The target was molybdopterin synthase catalytic subunit 1 from Actinomycetes.

Target sequence: MASTQASPQPEHPERADHPGERAAADPIALLAVRDTPLSLDEVFKAVGEDAAGGTALFVGTVRNHDGGAEVARLGYSAHPTAEVELRRVAERVVAAHPVRALAAVHRTGDLKVGEIAVIAAVSCPHRAEAFAACRMLIDDLKHEVPLWKHQTFGDGTEEWVGAC

Starting minibinder sequence: MYEDILARIKERLKLSEKDILYKLLALALSAFEEDDDGDRSIFVAVENEDGDVDAEVDIRNTDDGRIVVTLKDPDGKVYEFTFKRQ

Predicted complex (target, then binder):
Amino acid sequence: MASTQASPQPEHPERADHPGERAAADPIALLAVRDTPLSLDEVFKAVGEDAAGGTALFVGTVRNHDGGAEVARLGYSAHPTAEVELRRVAERVVAAHPVRALAAVHRTGDLKVGEIAVIAAVSCPHRAEAFAACRMLIDDLKHEVPLWKHQTFGDGTEEWVGAC
Amino acid sequence: MYEDILARIKERLKLSEKDILYKLLALALSAFEEDDDGDRSIFVAVENEDGDVDAEVDIRNTDDGRIVVTLKDPDGKVYEFTFKRQ
């Protein structure tokens, strides 16, 4: 129960002298659904804290094969509630795991093969905890955040796929 | 120290700076170096939309003062490198 956090707690006492100062009060460091390229460096910095023992990241990229056909282009559209649902998923992960820092970002718009569609990251006191938390984060994000992908294949055919 | 590790692995595996595995390795090593004292462990995986893992980088300290870097490439081959910690 030590993770209660933030807003009314004296435990968030403005400890502003901060080398290594990740604020214990809000482990959710970065959530975004954005139409600009995603940055691994941004996410690493968001969950990088000097006291964490384990950090896990999962990176989803556009492949050149999906369902046995070559994918020429991929795009994502987001329902207007996507950021709210992303926060709900993140909060559930924080509640279920000993999260020190968490980030999740998803790309919208058009992507080329090899571009990053999603990054999920969690740091925890121990390695196994970070694996479990980050697995839950990426799995729940893929199932619950209302994002749709649109694929164009090498022969010009198109397919819309619901939130995975 | 992390620059030497990165350069040695890049050369041994013939990685391009554009490869996702190289980019993951570079970022993970940089983050790993910031921890002077710990049981720091950094794991990064690249997954497709179905959840299959295409690449991994795993960096951790051992009890005897070494750094172990484990990589998995898109073909599923696993490589392990061990370095002495400064």
């Amino acid at each position: 129960m030590a993770s209660t956090q933030a807003s009314p707690q004296p435990e968030h006492p403005e400890r502003a002298d901060h080398p290594g100062e990740r604020a214990a009060a809000d482990p959710i460091a970065l959530l975004a659904v954005r139409d600009t390229p995603l940055s691994l460096d941004e996410v690493f910095k968001a969950v990088g804290e000097d006291a964490a023992g384990g950090t896990a990241l999962f990176v989803g990229t556009v492949r050149n094969h999906d369902g046995g056909a070559e994918v020429a282009r991929l795009g994502y559209s987001a329902h207007p509630t996507a950021e709210v649902e992303l926060r709900r998923v993140a909060e559930r992960v924080v509640a279920a795991h000993p999260v020190r820092a968490l980030a999740a970002v998803h790309r919208t718009g058009d992507l080329k093969v090899g571009e990053i569609a999603v990054i999920a990251a969690v740091s925890c006191p121990h390695r196994a905890e970070a694996f479990a938390a980050c697995r839950m984060l990426i799995d729940d994000l893929k199932h619950e955040v209302p994002l749709w992908k649109h694929q164009t294949f090498g022969d010009g055919t198109e397919e819309w796929v619901g939130a995975c | 120290m992390y620059e030497d590790i990165l350069a040695r692995i890049k050369e041994r595996l013939k990685l391009s700076e554009k490869d996702i595995l190289y980019k993951l390795l570079a970022l993970a090593l940089s983050a790993f170096e910031e921890d002077d004292d710990g049981d720091r462990s950094i794991f990064v995986a690249v997954e497709n939309e179905d959840g299959d893992v295409d690449a991994e980088v795993d960096i951790r300290n051992t009890d005897d003062g070494r750094i172990v870097v484990t990589l998995k490439d898109p073909d599923g081959k696993v490589y392990e490198f061990t370095f002495k910690r400064q």

All structures and binding effects here were computational predictions, with no experimental measurements behind them.

The first mutant combined I42V and E49R. In the binder's first strand, Ile42 rested against target Phe44, while Glu49, in the following loop, grazed a patch including target Arg63 and Lys149. The predicted verdict on binding: much worse, so the starting design remained the parent. Val42 still met Phe44, and Arg49 only brushed target Lys142. A positive charge may have suited this basic patch poorly, although the smaller valine could also have contributed.

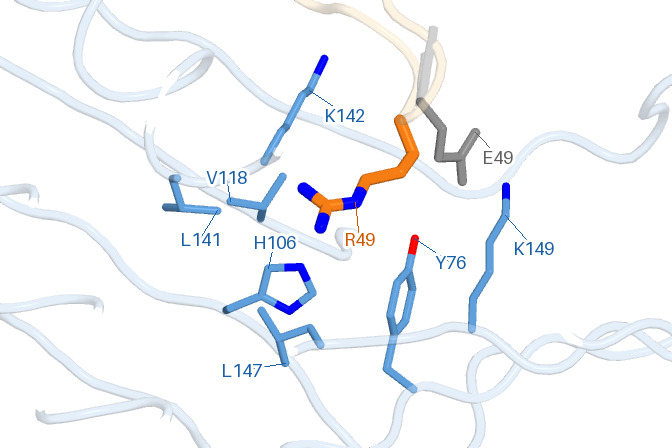
E49R, with the old side chain in gray, the new one in orange, and target residues including Tyr76, Lys142 and Lys149 in blue. Throughout, dashed lines are the polar contacts of just the one model drawn; the description keeps to bonds found in a majority of the models.

F43L changed a binder strand residue whose backbone hydrogen-bonded to target Thr55 and Leu57 and whose ring lay against target Ala56, Phe58 and Phe131. For this binder, the substitution was predicted to be neutral, and it was not kept. Leucine preserved the backbone bonds and the Phe131 contact, suggesting that the rest of the ring's packing was dispensable.

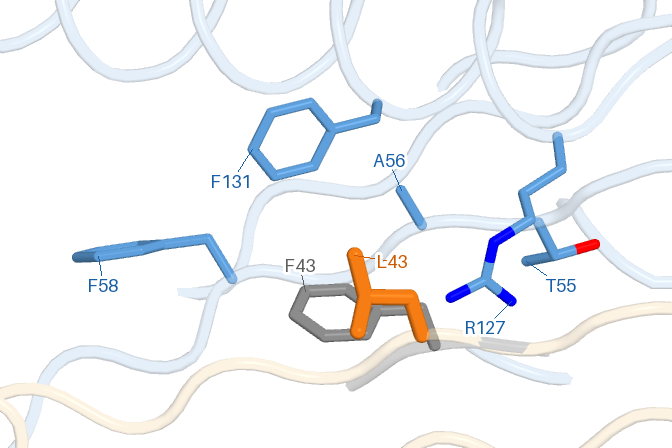
F43L beside target Thr55, Ala56, Phe58 and Phe131.

G51Q added a side chain to a binder loop position that lightly touched target Lys142. It is best thought of as neutral for predicted binding, and the parent stayed. Gln51 was just as peripheral. Elsewhere, binder Ala28 gained contact with target Phe44 as Ala31 and Ile42 lost it, with no evident net benefit.

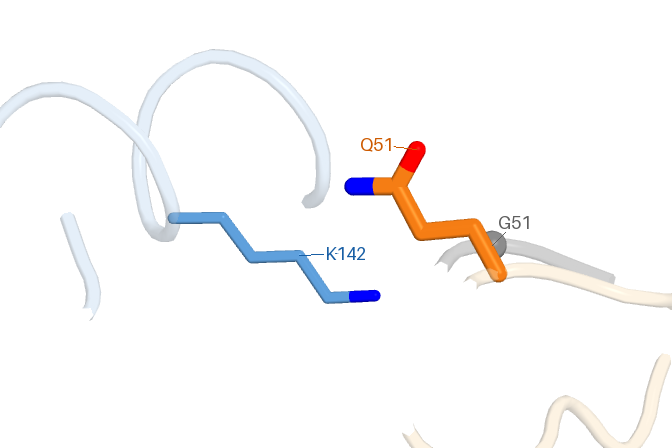
G51Q near target Lys142.

Next came I20F with D58Q. Ile20, in the binder's second helix, had no stable target contact, whereas Asp58, in its second strand, formed a salt bridge with target Arg127. In the model, this mutant engaged the target less strongly than the parent did, and it was dropped. Phe20 reached target Leu40 and binder Asp54 paired with target Arg63, but uncharged Gln58 only skimmed Arg127. The lost salt bridge may have outweighed those gains, though neither substitution was tested alone.

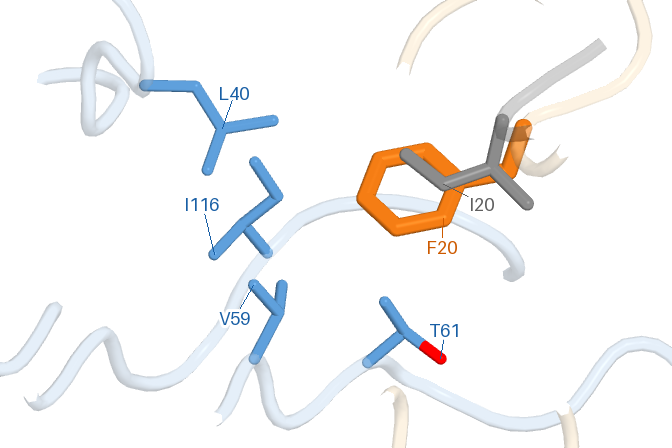
I20F among target Leu40, Val59, Thr61 and Ile116.

S41G and D58A altered two binder neighbors of target Arg127. Ser41 hydrogen-bonded to it and paired its own backbone with target Gly53 and Thr55, while Asp58 supplied the salt bridge. The mutant was expected to lose a great deal of affinity and was set aside. Gly41 made only glancing contacts and Ala58 no lasting ones, although binder Arg40 now leaned on target Ala52. Arg127 had lost both partners, and flexible glycine probably loosened the strand pairing too.

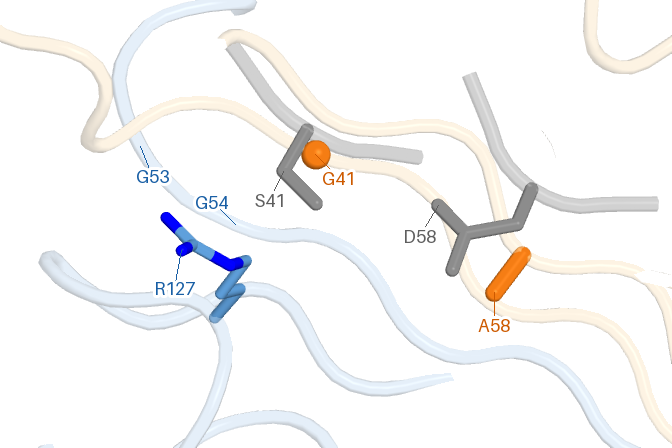
S41G and D58A around target Gly53, Gly54 and Arg127.

A45I enlarged a residue in the binder's first strand, where alanine made backbone hydrogen bonds with target Leu57 and Val59 and touched target Phe58. On a quick reading of the prediction, it seemed to help binding greatly, and this mutant became the parent. Ile45 kept the same partners. In the binder's helix, Ile20 now reached target Ile116, and Leu24 and Ala28 settled against target Phe44 while Ala31 left it. Isoleucine favors strands and offers more nonpolar surface, so it plausibly steadied the pairing and covered Phe58 better.

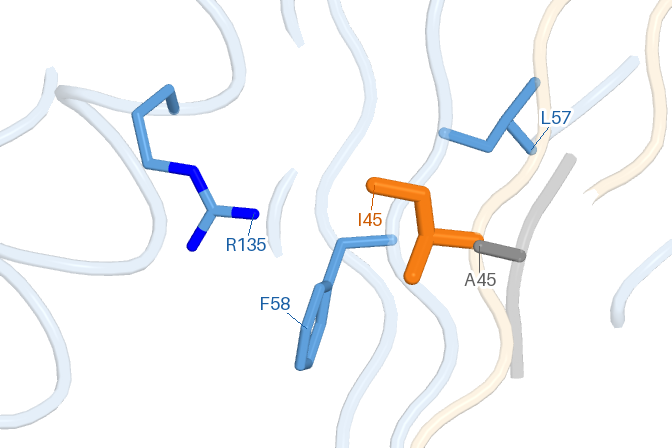
A45I beside target Leu57, Phe58 and Arg135.

E47N lay farther along that binder strand. Glu47 rested on target Phe58, made backbone hydrogen bonds with target Val59 and Thr61, and in this parent formed a salt bridge with target Lys142. The computed verdict on binding: worse, so glutamate stayed. Asn47 retained the packing and backbone bonds but lost the salt bridge. A new one between binder Asp50 and target Lys149 apparently did not compensate, which suggested that the long acidic side chain mattered.

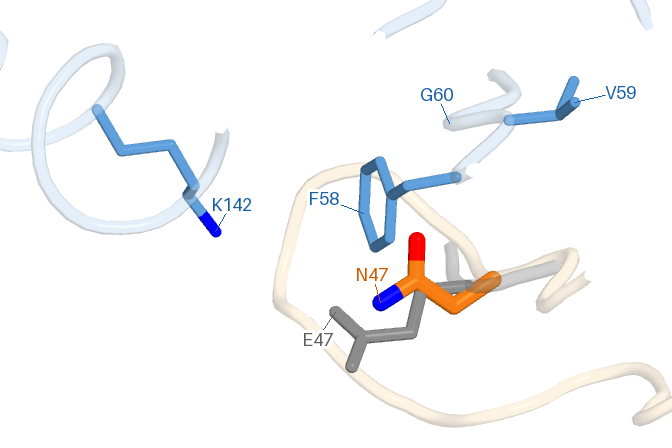
E47N with target Phe58, Val59, Gly60 and Lys142.

N48D put a negative charge at the end of the binder strand, where Asn48 lay against target Arg63. For this binder, the change was neutral in the model and was not carried forward. Asp48 touched Arg63 without forming a salt bridge, a reminder that nearby opposite charges need not pair.

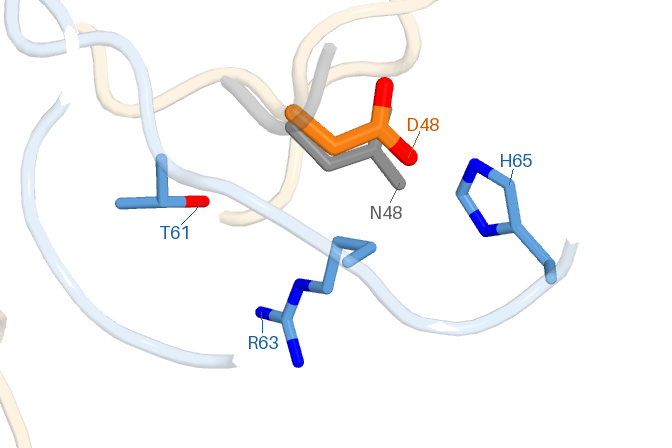
N48D near target Thr61, Arg63 and His65.

D39N and V46I were tried together. Binder loop residue Asp39 made a backbone hydrogen bond with target Gly53, and strand residue Val46 only grazed target Val59 and Thr61. The pair amounted to a neutral change in predicted binding, leaving the parent in place. Asn39 traded that bond for contact with target Ala52, binder Arg40 bonded to the backbone of target Glu49, and Ile46 remained marginal. These small exchanges may have balanced out.

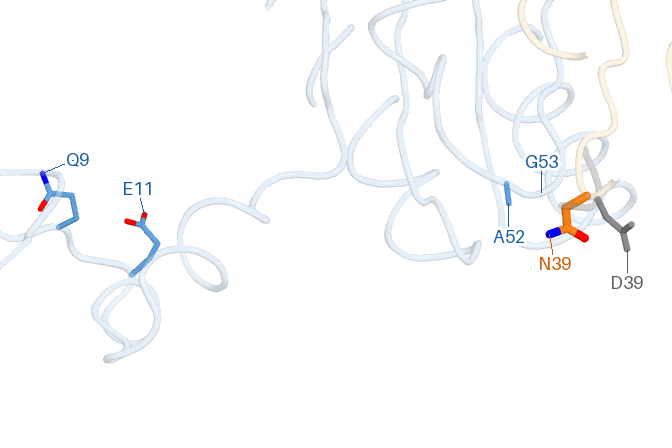
D39N near target Ala52 and Gly53.

R40W and N48T changed opposite ends of the binder's first strand. Arg40 hydrogen-bonded to the backbone of target Gly48 and Asp50, and Asn48 touched target Arg63. The mutant was modelled as engaging the target far less strongly than the parent did, and it was discarded. Thr48 still met Arg63, but Trp40 made only slight contacts. Binder Leu24 and Ala28 lost target Phe44, although Ile45 gained target Phe131. The bulky ring was the likelier cause, since it could not reproduce arginine's bonds and may have displaced the helix, but threonine's share was unresolved.

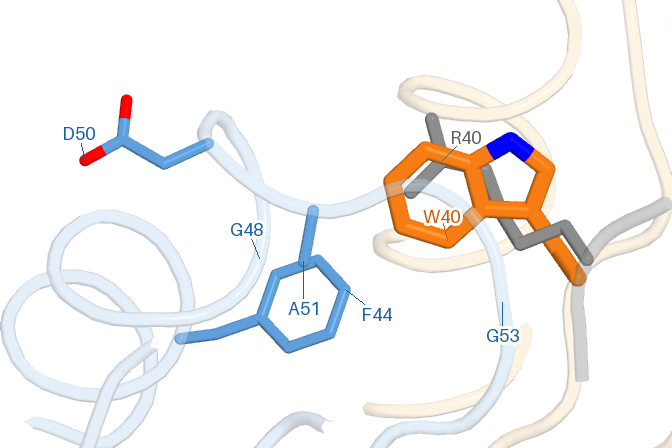
R40W beside target Phe44, Gly48, Asp50, Ala51 and Gly53.

F43Y added a hydroxyl to binder Phe43, which in this parent contacted target Phe131 and paired with the backbone of target Thr55 and Leu57. The mutant was expected to keep the parent's affinity and was not adopted. Tyr43 made the same contacts, and its hydroxyl found no evident partner. As with leucine, the site appeared tolerant.

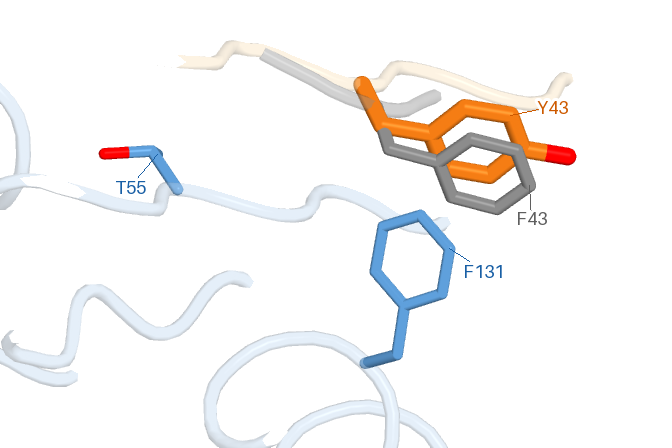
F43Y with target Thr55 and Phe131.

A31R was then combined with E49D. Ala31, in the binder's second helix, had no persistent target contact. Binder Glu49 by now hydrogen-bonded to the backbone of target Thr61 and Arg63 and touched target Val62. At a glance, the pair seemed to help predicted binding, and both substitutions entered the new parent. Arg31 lay against target Phe44. Asp49 kept the hydrogen bonds, nestled against Arg63 and formed a salt bridge with target Lys149, while an unfavorable approach of binder Arg60 to target Arg127 disappeared. The shorter acid may have placed its charge better, and arginine may have helped cover the ring, but their contributions could not be separated.

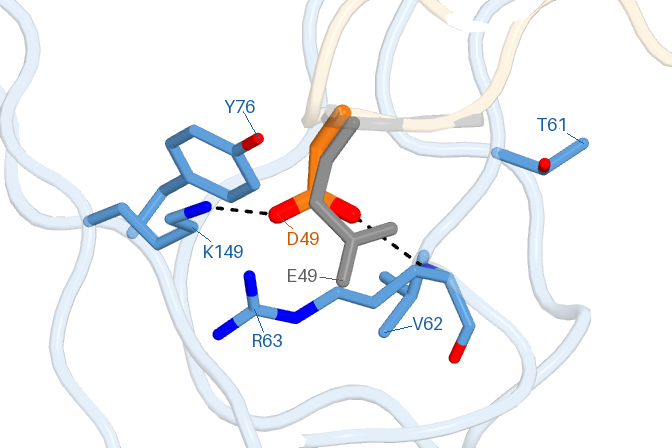
E49D among target Thr61, Val62, Arg63, Tyr76 and Lys149.

A28Y and I42N changed a helix residue and a strand residue of the binder that both pressed against target Phe44. The predicted verdict on binding: much worse, and the parent stood. Tyr28 still reached Phe44, but Asn42 left it and merely brushed target Thr55. Binder Leu24 also lost Phe44, and binder Asp39 and Ser41 lost their backbone bonds to target Gly53. Crowding by tyrosine, a polar group in a nonpolar cluster, or both could have disturbed the interface.

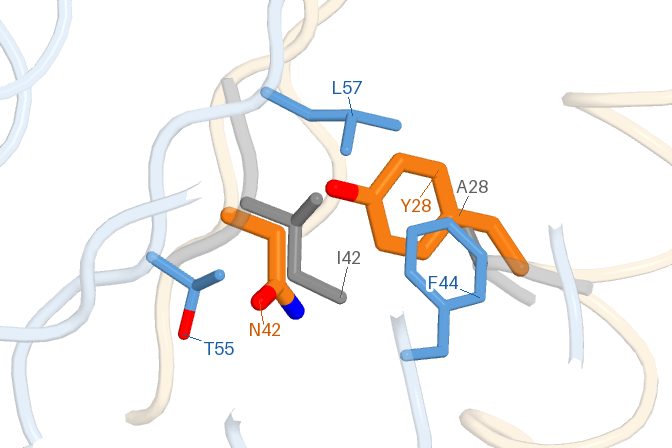
I42N and A28Y around target Phe44, Thr55 and Leu57.

D19S removed a charge from a binder loop residue with no regular target contact. For this binder, it was computed to leave binding about the same, and it was not retained. Ser19 likewise stayed clear of the target, which probably explained the indifference.

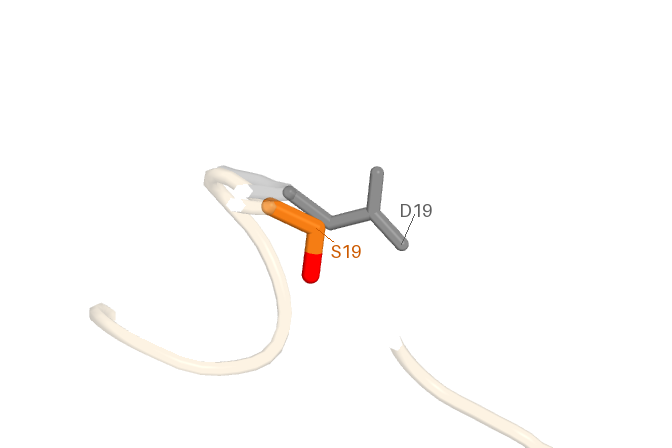
D19S, with no target residue close enough to be drawn.

F43M replaced the binder ring beside target Phe131 with a flexible chain, at the position paired with target Thr55 and Leu57. It too counted as neutral for predicted binding, so phenylalanine stayed. Met43 kept those interactions and added target Ala56 and Arg127, while binder Ile45 reached Phe131 and binder Asp50 hydrogen-bonded to target His65. Extra contacts did not ensure a gain, perhaps because every side chain tried here already covered Phe131 adequately.

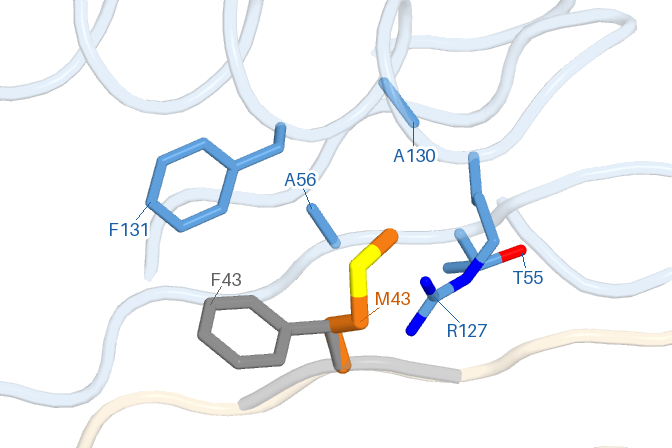
F43M among target Thr55, Ala56, Arg127 and Phe131.

The best design overall carried A31R, A45I and E49D. It was predicted to bind far better than the starting design, with a confidently modelled interface.

Final binder sequence: MYEDILARIKERLKLSEKDILYKLLALALSRFEEDDDGDRSIFVIVENDDGDVDAEVDIRNTDDGRIVVTLKDPDGKVYEFTFKRQ

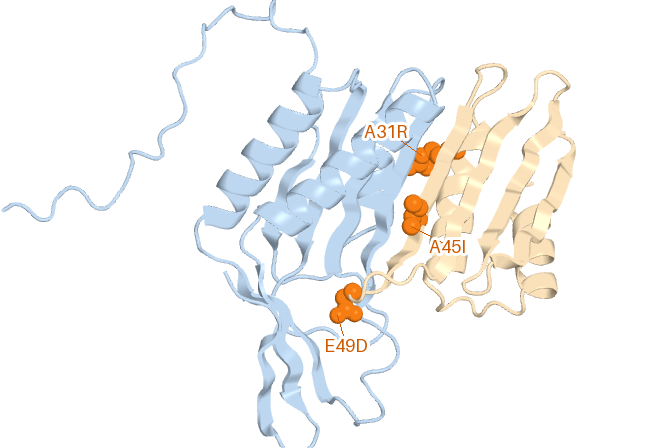
The final complex, with the target in pale blue, the binder in pale orange, and side chains that differ from the start as orange spheres.

The predictions favored a binder whose strand, from Ser41 to Glu47, paired backbone to backbone with target Gly53 through Thr61. Isoleucine at binder position 45, against target Phe58, gave the clearest gain from a single substitution. Position 43 accepted phenylalanine, leucine, tyrosine or methionine against target Phe131. Binder Ile20, Leu24, Leu27, Ala28, Ile42 and Val44 covered a nonpolar surface that included target Leu40, Phe44, Leu57 and Ile116, with binder Arg31 also resting on Phe44.

Around this core, the predictions favored acidic side chains facing the target's basic ones: binder Glu47 with Lys142, Asp49 with Lys149, Asp50 with Arg63, and Asp58 with Arg127. They also favored keeping binder Ser41 for its hydrogen bond to Arg127 and Arg40 for bonding to the target's loop backbone. They disfavored asparagine at binder position 47 and, on the less certain evidence of paired substitutions, an uncharged residue at 58, arginine at 49, glycine at 41, bulky rings at 28 or 40, and a smaller or polar residue at 42.